Interviewer: The target is a polymer-forming cytoskeletal protein from Porphyromonadaceae, and its site poses a mixed chemical problem: an exposed strand edge where oily leucines lie among acidic and other polar residues. A binder has to suit both kinds of surface.

The target sequence is: MAKEKETENIFNLLNEGLTLEGDLQTDKDIRINGTLKGNMTTNGKIIIGPVANITGQTKAPYIEIFGKLTGNIISEGSVILKSKSIIEGTIVTHTLIVEPGAQFNGECKMIDKKKAEPQPPQAPLKK

The starting 64-residue minibinder is: GKRYEENEILTVTDEDGEEHEVPLHIIREETDKKWNLSFSYKKPEFGAEIMKYANELFEKYKIQ

Here is the predicted structure of the unmutated complex.
């Protein structure tokens, strides 16, 4: 049971004055708005805020990026690049959503996670 | 400007009530009208708790 109102920490590493150097590994959601030099891993969500500047590897089943990330992004689920995000490096994910105005310079490799459930051949979904 | 360097131990209590010691290396630098605060650590499993502590210290020094 999660008590929504006070037990979910929203971390607000604001502006260029606060830097974390080290790796993050947790089962909780990660929300970051400052500078991180290191790797992030969780089984929850990662939300990289608009003023955040991340260098290193980011791994989670759901990653939403508003700010800047340099390095590798690994997700067996979804990566969402929001408007004005800037990503340099590699994305490996099942689903990639790129909003208008996002900038991505690098490589993207898609993962097929549907092996456990037979899926019909991908029909032309652009109707 | 002024530069302060500290080694600190942050105590984190897990869900089972067990306490864990997390060594932190903390650097505070004051340049003209600005403070920079950096945290270096080696226990990634406590990163969320370290972020919370870092934000609390940042707000404390920013208010000064």
């Amino acid at each position: 049971m999660a008590k929504e109102k006070e037990t979910e920490n929203i971390f607000n590493l604001l502006n260029e004055g606060l830097t974390l150097e080290g790796d993050l590994q947790t089962d909780k959601d990660i929300r970051i708005n400052g500078t991180l030099k290191g790797n992030m891993t969780t089984n929850g969500k990662i939300i990289i805020g608009p003023v955040a500047n991340i260098t290193g590897q980011t791994k989670a089943p759901y990653i939403e990026i508003f700010g800047k990330l340099t390095g590798n992004i690994i997700s067996e689920g979804s990566v969402i690049l929001k408007s004005k995000s800037i990503i340099e490096g590699t994305i490996v994910t099942h689903t990639l959503i790129v909003e208008p105005g996002a900038q991505f310079n690098g490589e993207c490799k898609m993962i097929d996670k549907k092996k456990a459930e037979p899926q019909p051949p991908q029909a032309p979904l652009k109707k | 400007g002024k530069r302060y360097e500290e080694n600190e131990i942050l105590t984190v209590t897990d869900e089972d009530g067990e306490e864990h010691e997390v060594p932190l290396h903390i650097i505070r630098e004051e340049t003209d009208k600005k403070w920079n605060l950096s945290f270096s650590y080696k226990k990634p499993e406590f990163g969320a708790e370290i972020m919370k502590y870092a934000n609390e210290l940042f707000e404390k020094y920013k208010i000064q």

Designer: All structures and outcomes here are computed predictions, not measurements, and real binding may differ. In the starting model, the binder's third strand pairs with the target's edge, and its helix lies over the neighbouring leucines. Each candidate is compared with the working design, the best so far.

Interviewer: The first candidate combines S40->L, Y41->G and K62->A. Binder S40 grazes target E21, loop residue Y41 lies along target L20 through D23, and K62 has no steady partner. I only have budget for predicted gains. Does this qualify?

Designer: It doesn't; predicted binding goes down, with no reliable placement on the target. Losing the tyrosine ring is a plausible cause, but the swaps aren't separated.

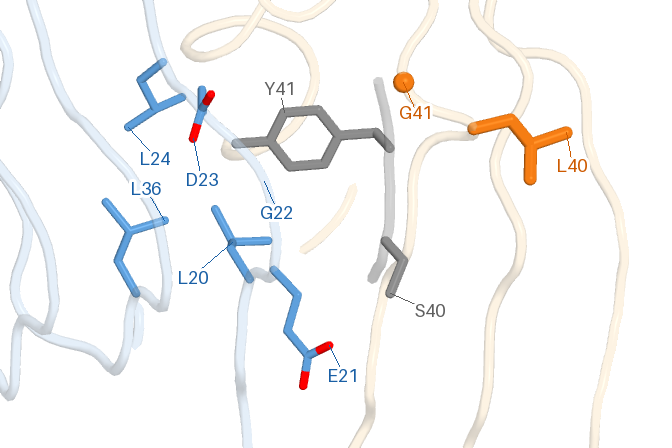
Y41->G and S40->L overlaid on the earlier pose near target L20 to L24, with old side chains gray, new ones orange and target residues blue. Here and below, any dashes link polar atoms that lie close in one sampled model; the text goes by what most predictions agree on, which may be fewer bonds.

Interviewer: Helix residue M51 rests against target L20, L24 and I32. Were the binder to carry M51->E, how would it fare?

Designer: Likely worse than the working design. The binding arrangement becomes uncertain, probably because burying a charge among hydrophobic side chains is costly.

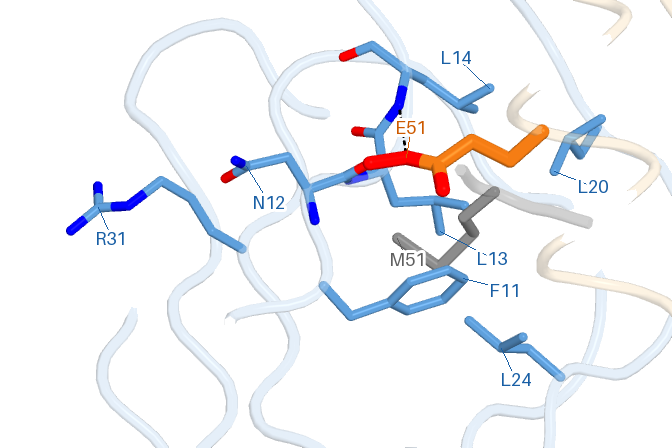
M51->E near target L13, L14, L20 and L24.

Interviewer: Tighter or looser after M51->Y, at that same hydrophobic patch?

Designer: Looser, by prediction, and without dependable contacts to inspect. Tyrosine's rigid ring and hydroxyl may fit poorly where flexible methionine can adapt.

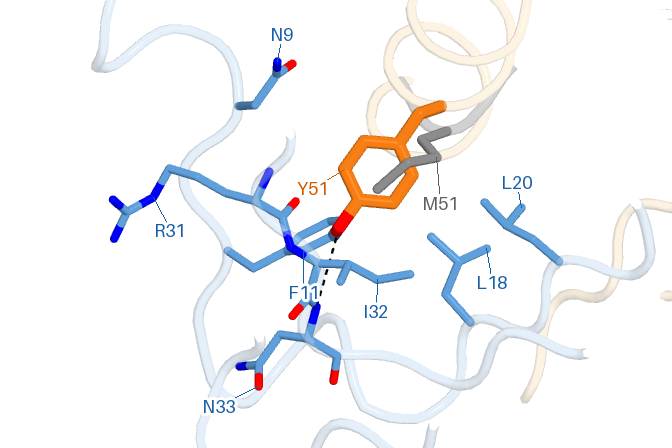
M51->Y near target L18, L20 and I32.

Interviewer: Besides covering the target strand, binder Y41 hydrogen-bonds to the backbone of target E21 and D23. Does Y41->H reduce binding?

Designer: Yes, it is predicted to, and no clear docking emerges. Histidine is smaller, so it may neither cover the strand as well nor reach the target's D23 backbone.

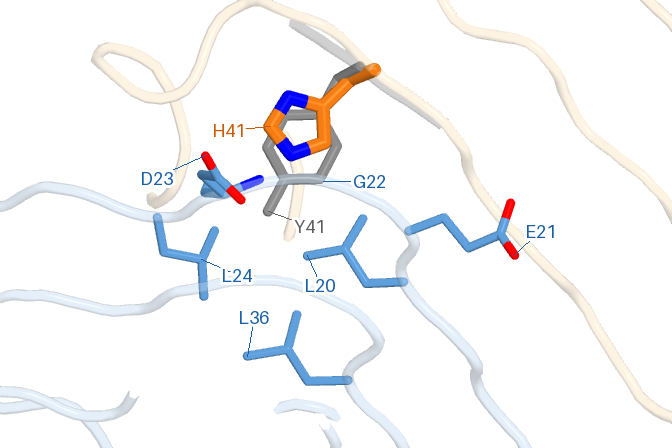
Y41->H beside target L20, E21, G22 and D23.

Interviewer: On the binder strand, F39 contacts target L18 and L20 while its backbone pairs with T19 and E21. Does F39->H earn a place in my budget?

Designer: It doesn't; expected binding falls sharply, and the binder has no settled position. Histidine offers the same backbone groups, so I infer that the leucines need a more hydrophobic ring.

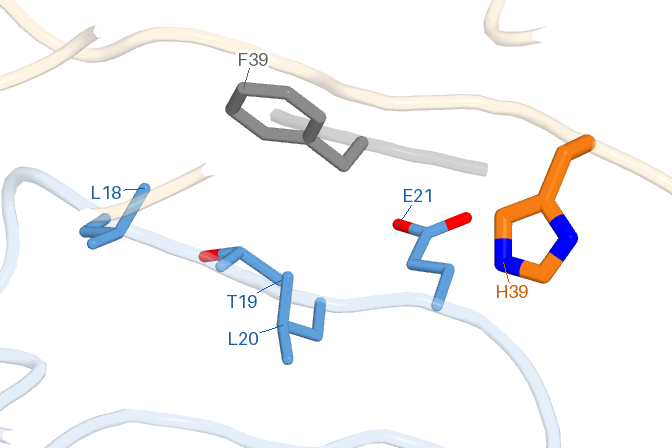
F39->H overlaid on the earlier pose near target L18 to E21.

Interviewer: Binder N36, on the same strand, only brushes target G17. How would N36->S fare?

Designer: Likely far worse than the working design, with no trustworthy bound structure. Such a slight contact doesn't explain so large a loss.

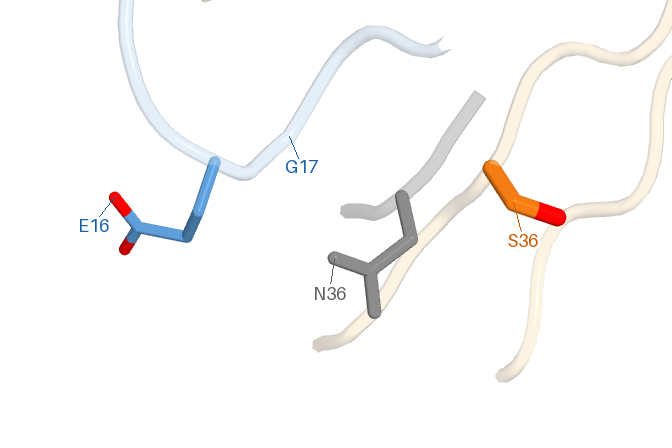
N36->S overlaid on the earlier pose near target E16 and G17.

Interviewer: Take F46->E, K52->L and A54->E in the helix. Only A54 has a steady partner, target L18. Tighter or looser?

Designer: Much looser in the prediction, and the complex is poorly defined. A larger, charged side chain against target L18 could be responsible, though the other swaps might disturb the binder's own fold.

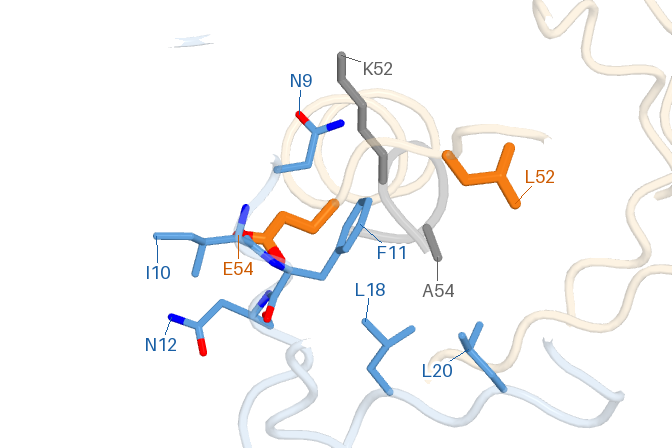
A54->E and K52->L overlaid on the earlier pose near target N12, L18 and L20.

Interviewer: Farther along the helix, F58 sits against target N15, G17 and L18. Does F58->Q reduce binding?

Designer: No, it greatly increases predicted binding. Glutamine keeps contact with target L18 and adds hydrogen bonds to N15 and the E16 backbone. Its amide seems to satisfy polar groups on this target loop that a phenyl ring can only cover. The working design now carries Q58.

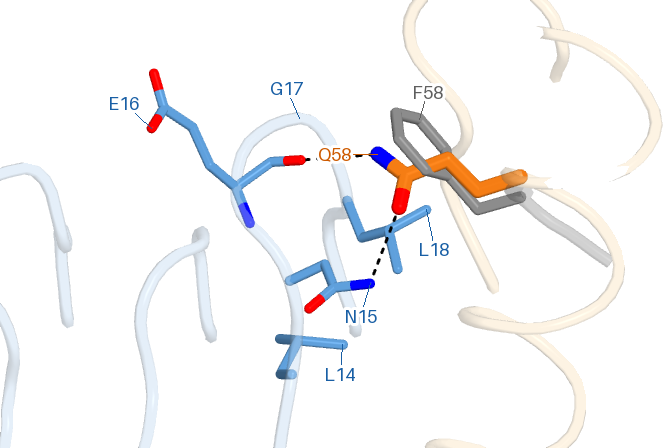
F58->Q beside target N15, E16, G17 and L18.

Interviewer: Binder strand residue S38 touches target T19. Does S38->T qualify as an improvement?

Designer: It qualifies; modelled binding goes up. Threonine touches both T19 and E21 on the target. Its extra methyl group adds surface, and its branched shape favors strands, either of which may help. T38 is carried forward.

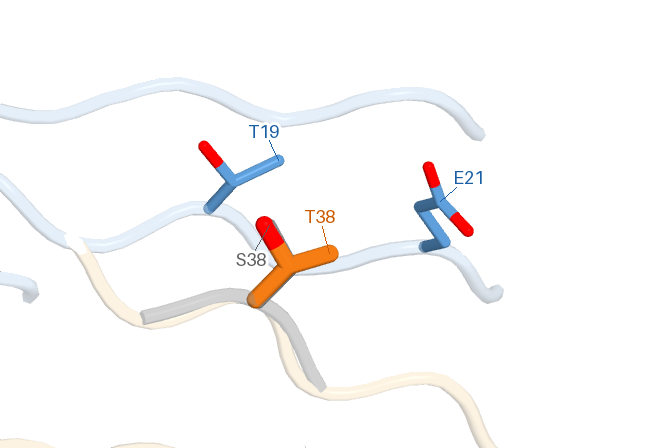
S38->T beside target T19 and E21.

Interviewer: Binder S40 now hydrogen-bonds to target E21. Were the binder to carry S40->K, how would it compare?

Designer: Likely on par. Lysine lies against target E21 without a salt bridge, so it may simply trade one modest interaction for another. The working design is unchanged.

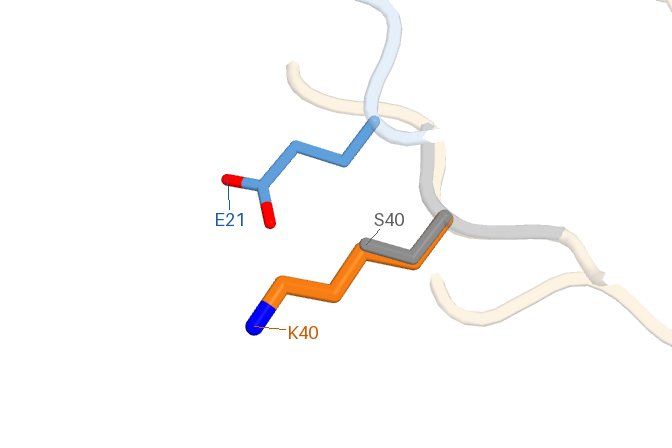
S40->K beside target E21.

Interviewer: Helix residue I50 makes glancing contact with target L20. Tighter or looser after I50->V?

Designer: Neither, really, as predicted. Valine makes the same marginal contact, suggesting the missing carbon does little for the interface. I50 stays.

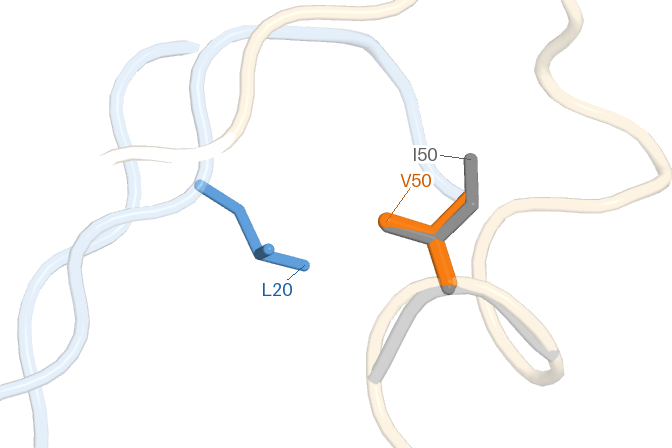
I50->V near target L20.

Interviewer: Binder F39 still pairs with target T19 and E21 and leans on L20. Does F39->S reduce binding?

Designer: Yes, the predicted loss is large, and the binder can't be placed reliably. Together with histidine, serine suggests that backbone pairing here needs the support of a large hydrophobic side chain.

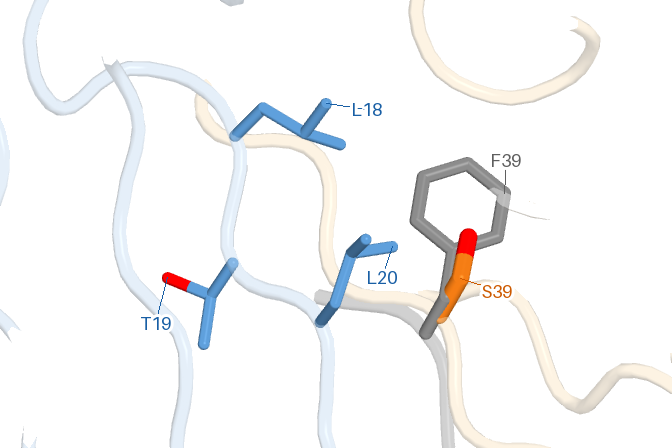
F39->S near target L18, T19 and L20.

Interviewer: Consider I50->K, M51->G and Q58->E. Binder I50 skims target L20, M51 now contacts target N12, L13, L14, L20 and L24, and Q58 bonds to target N15 and E16. Is this worth my budget?

Designer: It isn't; computed binding drops steeply, leaving no convincing arrangement. Glycine removes a broad contact and can weaken a helix, glutamate lacks glutamine's hydrogen-bond donor, and lysine brings charge near a leucine. Any of these could contribute.

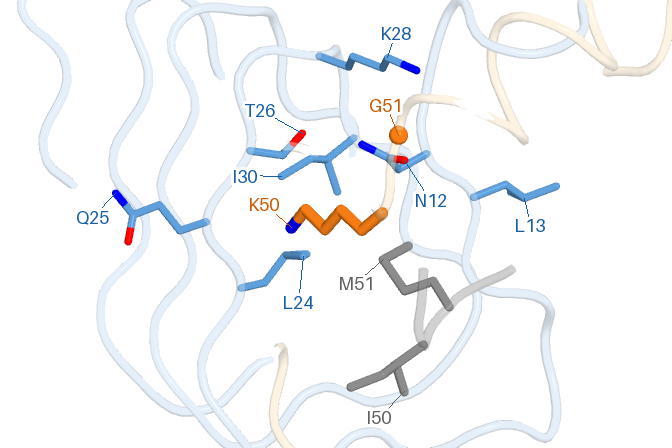
M51->G and I50->K overlaid on the earlier pose near target N12, L13 and L24.

Interviewer: How would A48->D, M51->F and Q58->M fare? Helix residue A48 lightly touches target N12, L24 and T26, while binder M51 and Q58 have the contacts just described.

Designer: Likely worse than the working design. D48 gains a hydrogen bond to target T26 and a salt bridge to K28, and binder I63 meets target G17. But F51 keeps only target N12 and L20. M58 touches target N15, G17 and L18 without hydrogen bonds, and binder N55 loses its hold on target N15. The losses seem to outweigh the gains, though no single swap can be blamed.

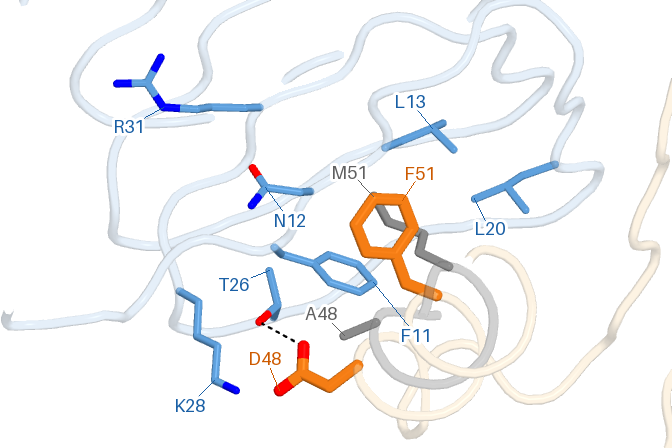
M51->F and A48->D near target N12, L20, T26 and K28.

Interviewer: Now K34->G, S40->K and I63->Q. Binder S40 hydrogen-bonds to target E21, while loop residue K34 and helix residue I63 currently have no lasting target contact. Tighter or looser?

Designer: Tighter, the prediction says, and all three join the working design. K40 rests against target E21, while G34 and Q63 find no steady partner. S40->K alone makes no clear difference, and the contacts don't explain the combined gain.

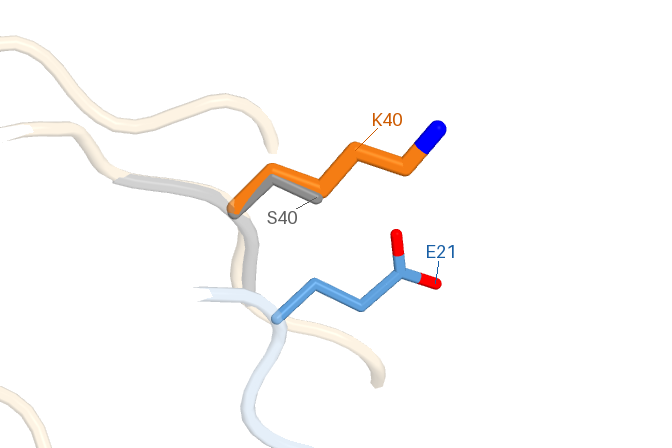
S40->K next to target E21.

Interviewer: Near the start of the helix, P44 touches target D23 and makes a backbone hydrogen bond with Q25. Does P44->H reduce binding?

Designer: No, predicted binding holds. Histidine also touches target D23 and hydrogen-bonds to Q25, apparently an even exchange. The working design keeps proline.

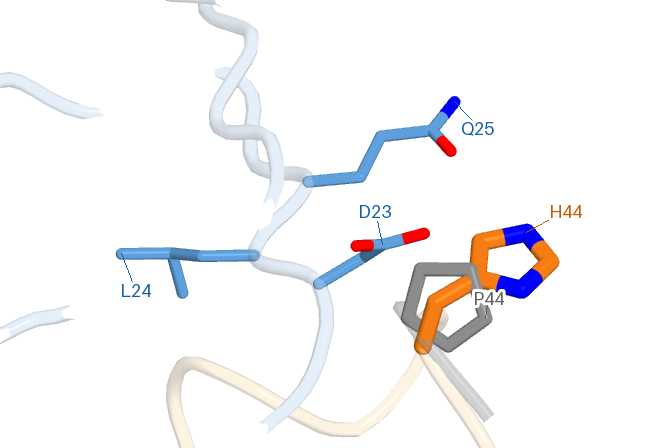
P44->H beside target D23, L24 and Q25.

Interviewer: Binder L37 pairs its backbone with target G17 and T19 and nestles against L18. Does L37->F qualify for the budget?

Designer: It doesn't; expected binding is flat. Phenylalanine preserves the same contacts, so leucine probably supplies enough hydrophobic surface already. L37 stays.

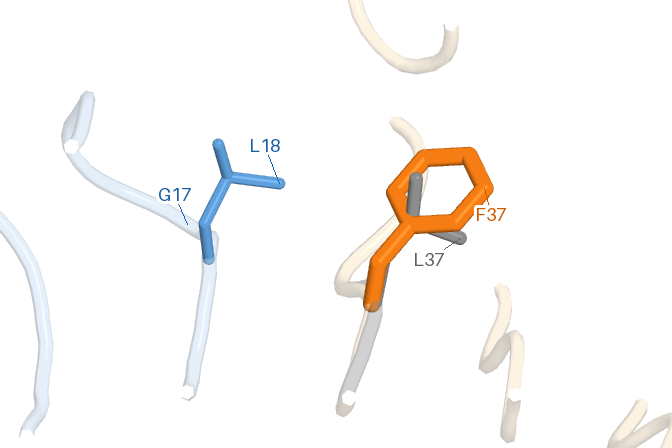
L37->F beside target G17 and L18.

Interviewer: Suppose the helix carries M51->F, N55->L and Q58->I. Binder M51 spans the target's leucine patch, N55 hydrogen-bonds to target L13 and N15, and Q58 to target N15 and E16. How would that fare?

Designer: Likely far worse, with no well-defined complex. Leucine and isoleucine cannot make the amides' side-chain hydrogen bonds, and phenylalanine may fit less well than methionine. Their separate shares are unknown.

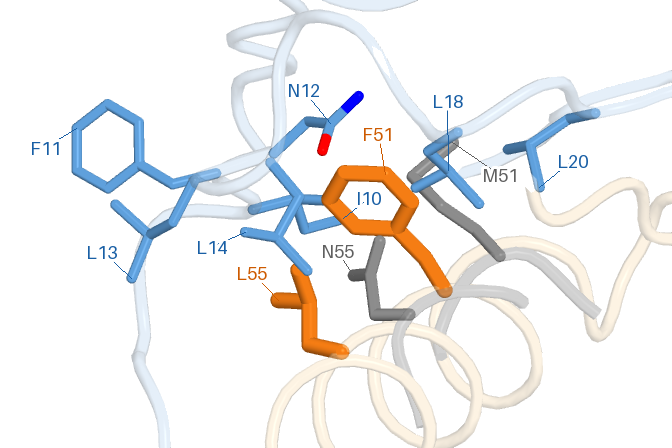
M51->F and N55->L near target N12, L13, L14 and L20.

Interviewer: Which candidate ranks best overall?

Designer: The one carrying K34->G, S38->T, S40->K, F58->Q and I63->Q. It is predicted to bind far better than the start, with a confidently modelled interface.

Its sequence is: GKRYEENEILTVTDEDGEEHEVPLHIIREETDKGWNLTFKYKKPEFGAEIMKYANELQEKYKQQ

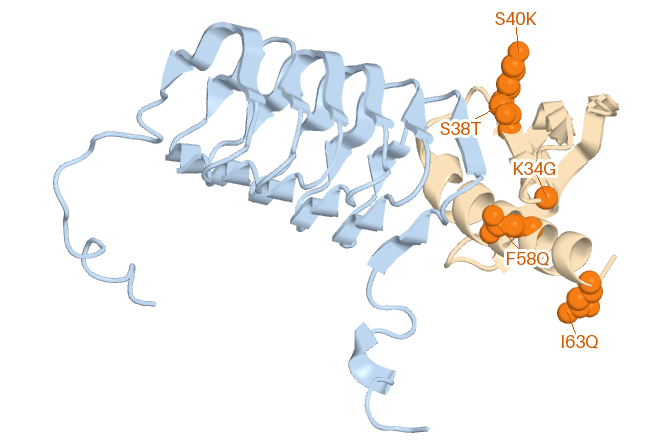
The whole final complex, with the target pale blue, the binder pale orange and side chains that differ from the start as orange spheres.

Interviewer: So what does this target want from a binder?

Designer: The predictions favor backbone pairing from binder positions 37, 39 and 41 to target G17, T19 and E21, backed by side chains that cover the strand. That means leucine or phenylalanine at 37, threonine at 38, phenylalanine at 39 and tyrosine at 41. Binder N36 is worth keeping, though its role is unclear.

On the helix, they favor flexible, hydrophobic M51 over the target's leucines and a neutral amide, Q58, at the target's N15 and E16 loop. Small A54 and hydrogen-bonding N55 also look useful, although neither is varied alone. Binder position 40 accepts serine or lysine, 44 proline or histidine, and 50 isoleucine or valine.

They argue against smaller, more polar replacements at binder 39 and 41, glutamate or a bulky ring at 51, and purely hydrophobic side chains where the target's loop offers hydrogen bonds.